# Shaping a helical minibinder against a plant serine/threonine-protein kinase

A phenylalanine, followed directly by an arginine, marked one end of the binding site on this serine/threonine-protein kinase from Pentapetalae. From there, a largely hydrophobic surface ran across several helices, bordered by charged residues. The binder had 71 residues and three helices. Every structure and binding outcome described here was computed, and none was measured.

Target sequence: MQETLNSKKKGDAAFRHKDFQTAIDSYTMFIDVGTMVSPTVYARRSLCYLMSNMADEALNDAMQAQVISPVWYIAFYLQAVALLAMGKENDAQMALKEGSSLETKKSTN

Starting binder, the first lead: MSAEELAELRIESLRQSPDDARFALRLLREFFRAYERRRRERGGDEDDDEDLKEAMLDAFRTVVEERRRRQ

## Arginine 10 to histidine, phenylalanine 32 to tyrosine

Mutating arginine 10 to histidine and phenylalanine 32 to tyrosine was likely detrimental to binding. The binder's Arg10 had hydrogen-bonded to target Tyr77 and formed a salt bridge with Glu103, while its Phe32 lay against target Phe15, Phe20 and Met51. The mutant had no reliable pose. Histidine lacks arginine's reach and tyrosine adds a polar hydroxyl, so either could have been responsible.

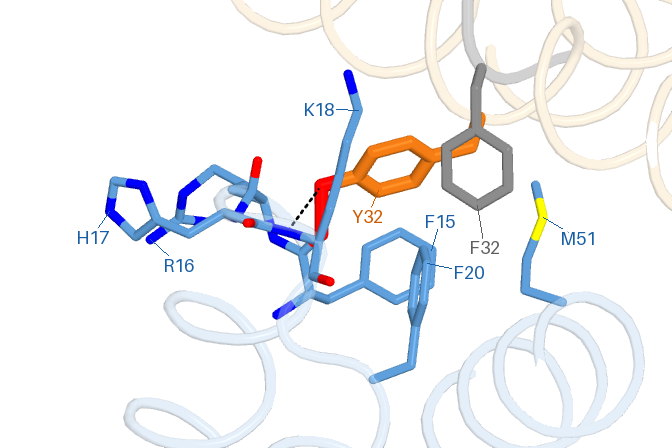
Phenylalanine 32 to tyrosine near target Phe15, Phe20 and Met51, with the old side chain gray, the new one orange and target residues blue. Here and below, any dashes link polar atoms that lie close in one sampled model; a bond that most other predictions lack is treated as absent in the text.

## Phenylalanine 31 to leucine, phenylalanine 32 to tyrosine

Probably, changing phenylalanine 31 to leucine and phenylalanine 32 to tyrosine left the binder holding less tightly. Its Phe31, on the second helix, had rested on target Phe15 and Leu47. No dependable complex emerged. Shrinking one aromatic side chain and making its neighbour more polar may have loosened their shared grip on target Phe15.

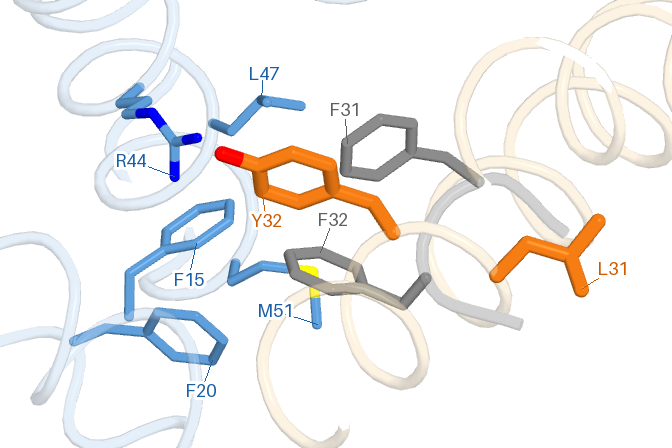
Phenylalanine 31 to leucine and phenylalanine 32 to tyrosine, overlaid on the earlier pose beside target Phe15, Phe20 and Leu47.

## Aspartate 47 to proline

With aspartate 47 changed to proline, binding was likely to be poorer. This binder loop residue had formed a salt bridge with target Arg16, despite lying near the like-charged Asp12. Proline removes the charge and constrains the backbone, and the mutant could not be placed with confidence.

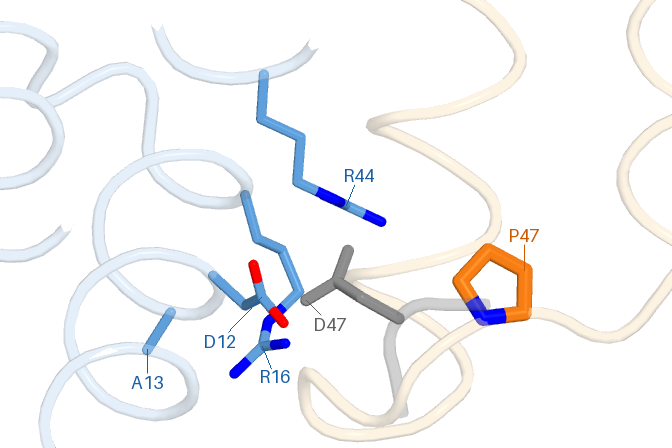
Aspartate 47 to proline, overlaid on the earlier pose near target Asp12 and Arg16.

## Phenylalanine 32 to arginine

The predicted binding call for phenylalanine 32 to arginine was a loss. The pose became uncertain, plausibly because a charged group suited the nonpolar patch of target Phe15, Phe20 and Met51 poorly.

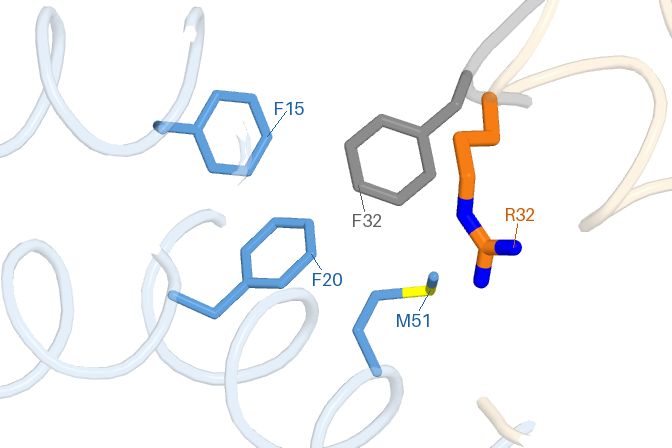
Phenylalanine 32 to arginine, overlaid on the earlier pose against target Phe15, Phe20 and Met51.

## Leucine 14 to threonine, methionine 56 to alanine

The mutant combining leucine 14 to threonine with methionine 56 to alanine showed a loss in computed affinity. The binder's Leu14 had covered target Leu84, Gln93 and Leu96, and its Met56 had met target Ile74, Tyr77 and Leu78. Both replacements shed hydrophobic bulk, which may explain why no convincing pose remained.

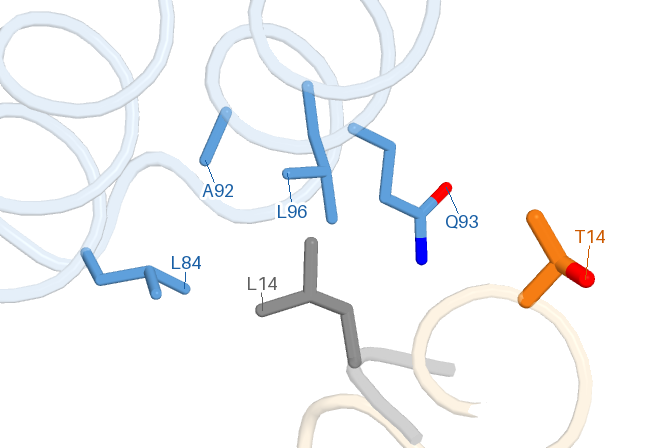
Leucine 14 to threonine, overlaid on the earlier pose near target Leu84, Gln93 and Leu96.

## Aspartate 47 to glutamine

Aspartate 47 to glutamine was likely harmful to binding, and its placement was again unreliable. Glutamine is flexible but, like proline, cannot form a salt bridge with target Arg16. Together the two mutants suggested that this loop benefited from a negative charge.

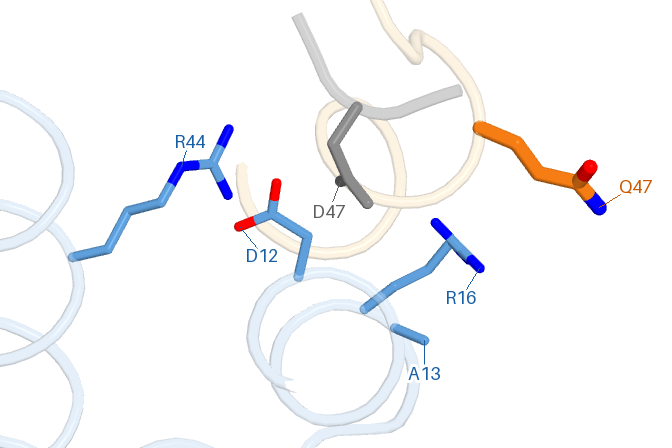
Aspartate 47 to glutamine, overlaid on the earlier pose near target Asp12 and Arg16.

## Aspartate 48 to glutamate, aspartate 49 to isoleucine

Aspartate 48 to glutamate with aspartate 49 to isoleucine probably weakened binding. The binder's Asp48 had only grazed target Arg44, whereas its Asp49 formed a salt bridge there and a hydrogen bond to target Thr40. No trustworthy pose resulted. Isoleucine, whose side chain can make neither bond, was the likelier cause, though it was not tested alone.

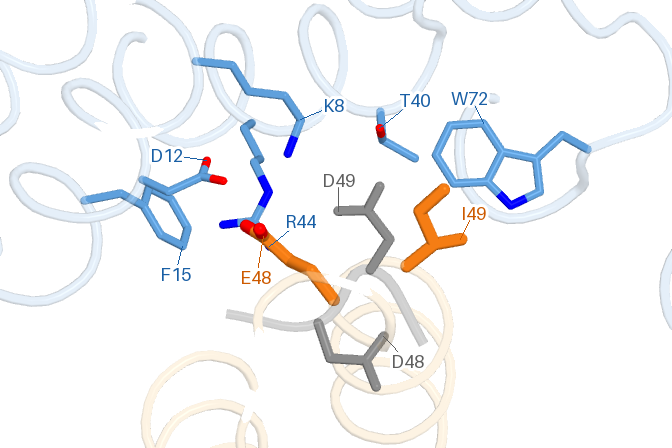
Aspartate 48 to glutamate and aspartate 49 to isoleucine, overlaid on the earlier pose near target Thr40 and Arg44.

## Phenylalanine 32 to tryptophan

With phenylalanine 32 changed to tryptophan, binding was likely to be far better, and this mutant became the current lead. The indole kept the contacts with target Phe15, Phe20 and Met51 and also reached Lys18. Nearby, binder Tyr35 gave up its hydrogen bond to target Arg44 and settled against Arg16. The patch apparently rewarded a broader, largely nonpolar ring, which neither arginine nor tyrosine supplied.

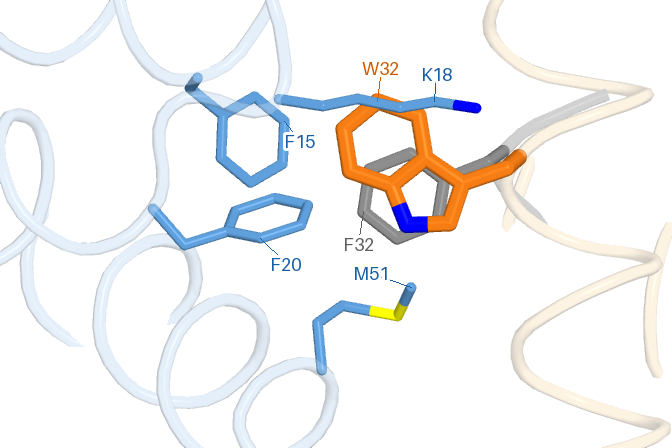
Phenylalanine 32 to tryptophan among target Phe15, Lys18, Phe20 and Met51.

## Methionine 56 to isoleucine

The predicted call for methionine 56 to isoleucine was a gain, and the mutation was kept. In the current lead, this third-helix methionine had touched target Leu47, Ile74 and Leu78; isoleucine lay against Tyr77 and Leu78. The binder's first helix also gained contacts with target Lys97, Ser100 and Ser101. A compact, less flexible hydrophobe may have seated the whole bundle better.

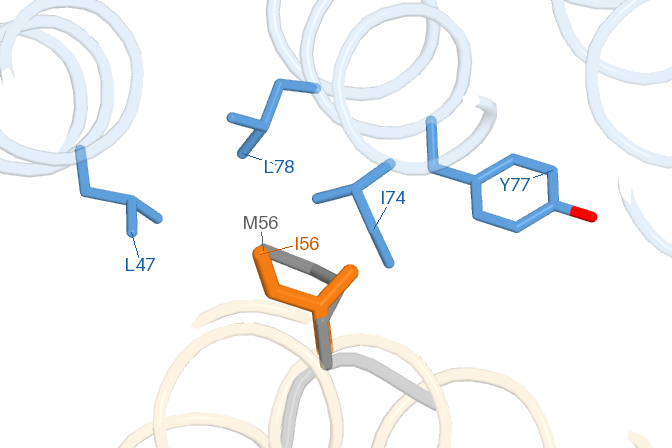
Methionine 56 to isoleucine among target Leu47, Ile74, Tyr77 and Leu78.

## Aspartate 20 to proline, glutamate 46 to proline

Aspartate 20 to proline with glutamate 46 to proline raised the computed affinity, and both were carried forward. Binder Pro20 kept the aspartate's contacts with target Leu84, Gly87 and Glu89 without its repulsion from Glu89, and binder Ala21 gained a backbone hydrogen bond to target Leu84. The loop's Pro46 only brushed target Arg16. Charge relief and backbone stiffening were both plausible contributors.

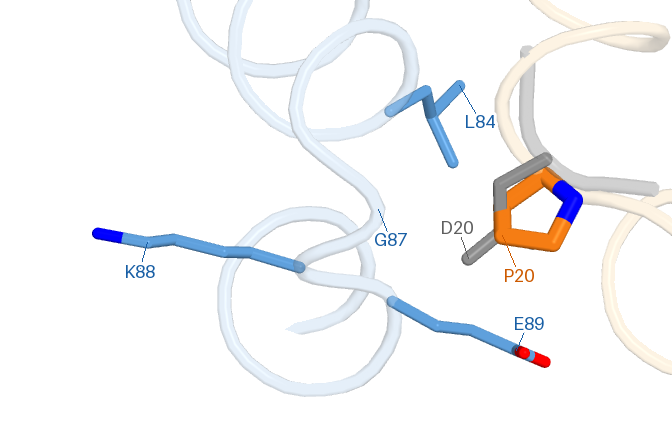
Aspartate 20 to proline beside target Leu84, Gly87 and Glu89.

## Alanine 3 to valine, aspartate 45 to glutamate

Relative to the current lead, alanine 3 to valine with aspartate 45 to glutamate was likely detrimental to binding. Binder Val3 retained target Thr104 and added Glu103, while neither acid at position 45 held a steady contact. Binder Pro20 slipped off target Gly87, but the contacts offered no clear explanation.

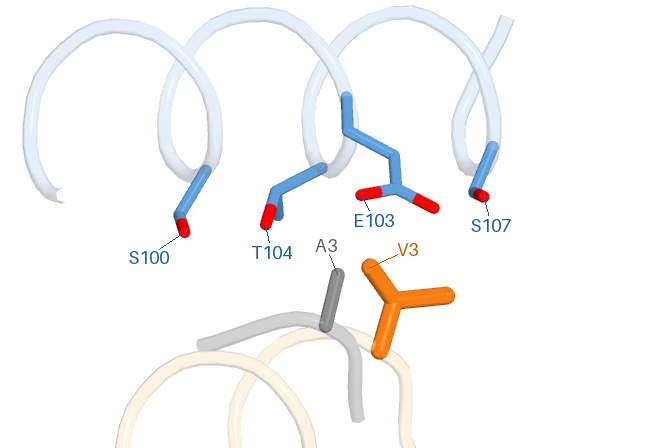
Alanine 3 to valine near target Glu103 and Thr104.

## Alanine 21 to glutamate, arginine 61 to aspartate

Alanine 21 to glutamate with arginine 61 to aspartate probably tightened binding, and the pair entered the lead. Binder Glu21 traded the backbone bond to target Leu84 for packing on Ala85 and Gly87; position 61 made no lasting contact either way. Target Arg16 gained a salt bridge from binder Asp48 and a backbone hydrogen bond from binder Pro46. These may have helped, although neither mutation could be credited alone.

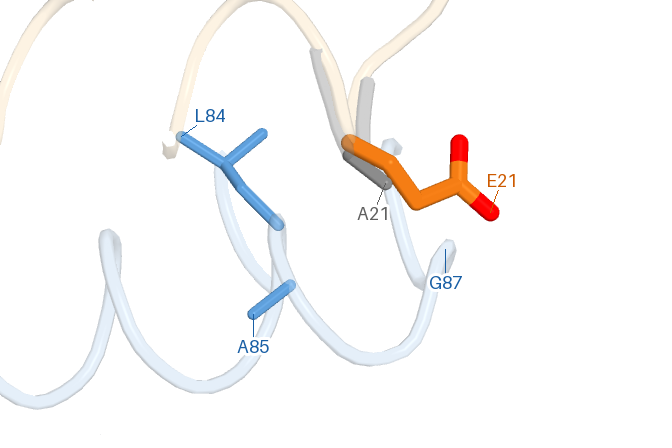
Alanine 21 to glutamate beside target Leu84, Ala85 and Gly87.

## Isoleucine 11 to leucine, leucine 25 to arginine

With isoleucine 11 changed to leucine and leucine 25 to arginine, binding was likely to be far poorer. Binder Leu11 added target Leu96 to the existing Gln93 and Lys97 contacts, and position 25 stayed off the interface. However, the binder's Ala3, Leu6 and Ala7 lost target Ser101, Ser100 and Lys97, respectively, suggesting a displaced first helix.

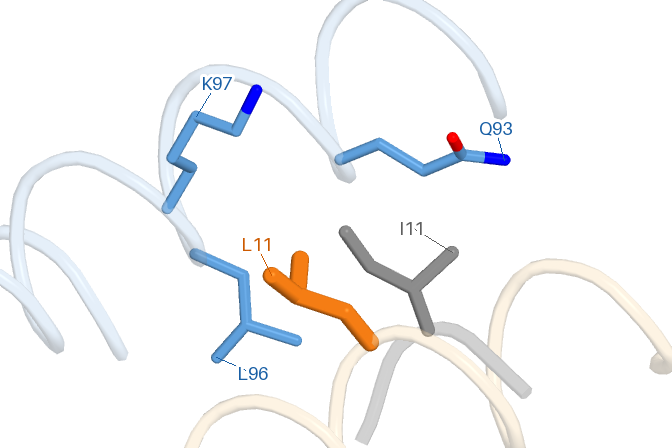
Isoleucine 11 to leucine near target Gln93, Leu96 and Lys97.

## Arginine 15 to glutamate, proline 20 to alanine

The predicted call for arginine 15 to glutamate with proline 20 to alanine was a loss. Binder Arg15 had skimmed target Glu89 and Gln93; glutamate rested on Gln93. Binder Ala20 kept proline's contacts, but the binder's tip lost target Ser100, Ser101 and Thr104. An added acid near target Glu89 or a looser backbone could have contributed.

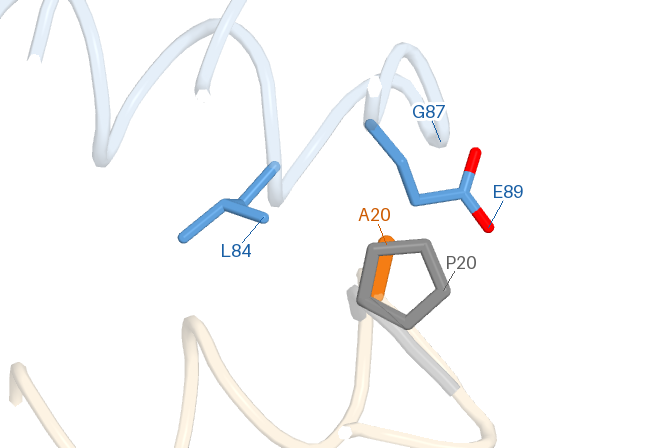
Proline 20 to alanine beside target Leu84, Gly87 and Glu89.

## Isoleucine 11 to leucine

Isoleucine 11 to leucine alone gave a large loss in computed affinity, so it could account for the earlier paired result. The side chain exchanged target Lys97 for Leu96, and binder Ala3 again left target Ser101. Isoleucine's branching near the backbone apparently positioned the first helix in a way its isomer could not.

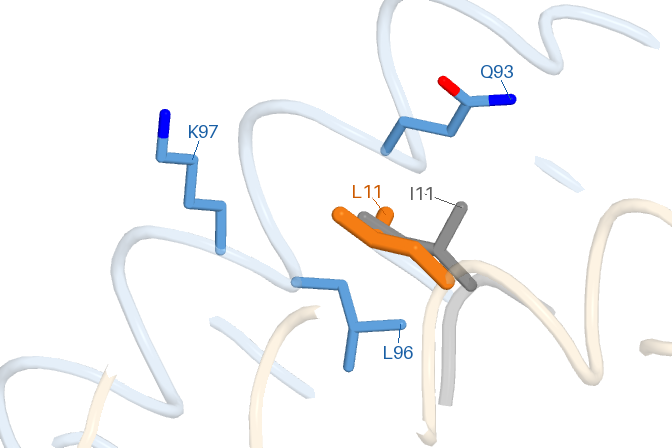
Isoleucine 11 to leucine against target Gln93, Leu96 and Lys97.

## Arginine 15 to glutamate, aspartate 47 to proline

Arginine 15 to glutamate with aspartate 47 to proline was likely very damaging to binding, and left no credible pose. Both mutations had appeared in earlier losses. Binder Asp47 no longer held a steady target contact in the current lead, so the contacts explained little; altered loop shape or charge may have mattered.

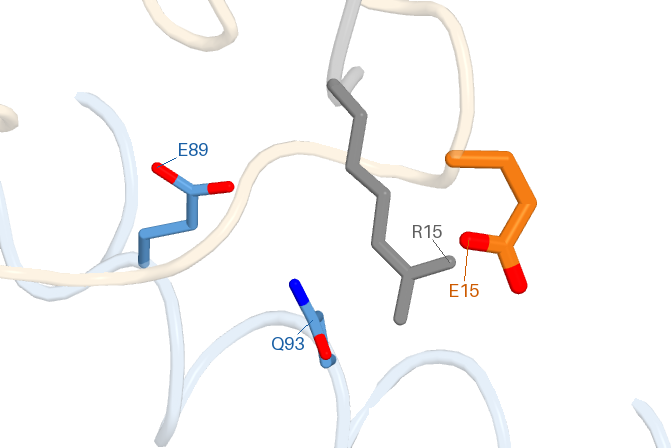
Arginine 15 to glutamate, overlaid on the earlier pose near target Glu89 and Gln93.

## What the target wanted

The best design carried Pro20, Glu21, Trp32, Pro46, Ile56 and Asp61. It had a confidently modelled interface and was predicted to bind far better than the starting binder.

Final sequence: MSAEELAELRIESLRQSPDPERFALRLLREFWRAYERRRRERGGDPDDDEDLKEAILDAFDTVVEERRRRQ

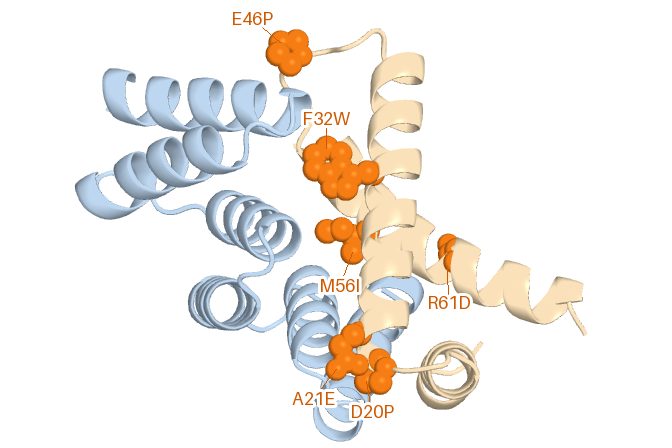
The final complex, with the target pale blue, the binder pale orange and side chains differing from the start as orange spheres.

The predictions favored a hydrophobic centre: binder Phe31 and, above all, tryptophan at 32 around target Phe15, with isoleucine at 56 against target Ile74 and Leu78. Binder Leu14, Leu28 and Phe60 extended this packing. The first helix did best with isoleucine at 11, and the favored designs retained binder Arg10 opposite target Glu103.

At the edges, the predictions favored acids at binder positions 47 to 49, near target Arg16 and Arg44, and an uncharged proline at 20 beside target Glu89. They argued against arginine at 32, leucine at 11, and proline or glutamine at 47. On evidence from paired mutations only, they also discouraged tyrosine at 32, glutamate at 15 and smaller side chains at 14, 31 and 56.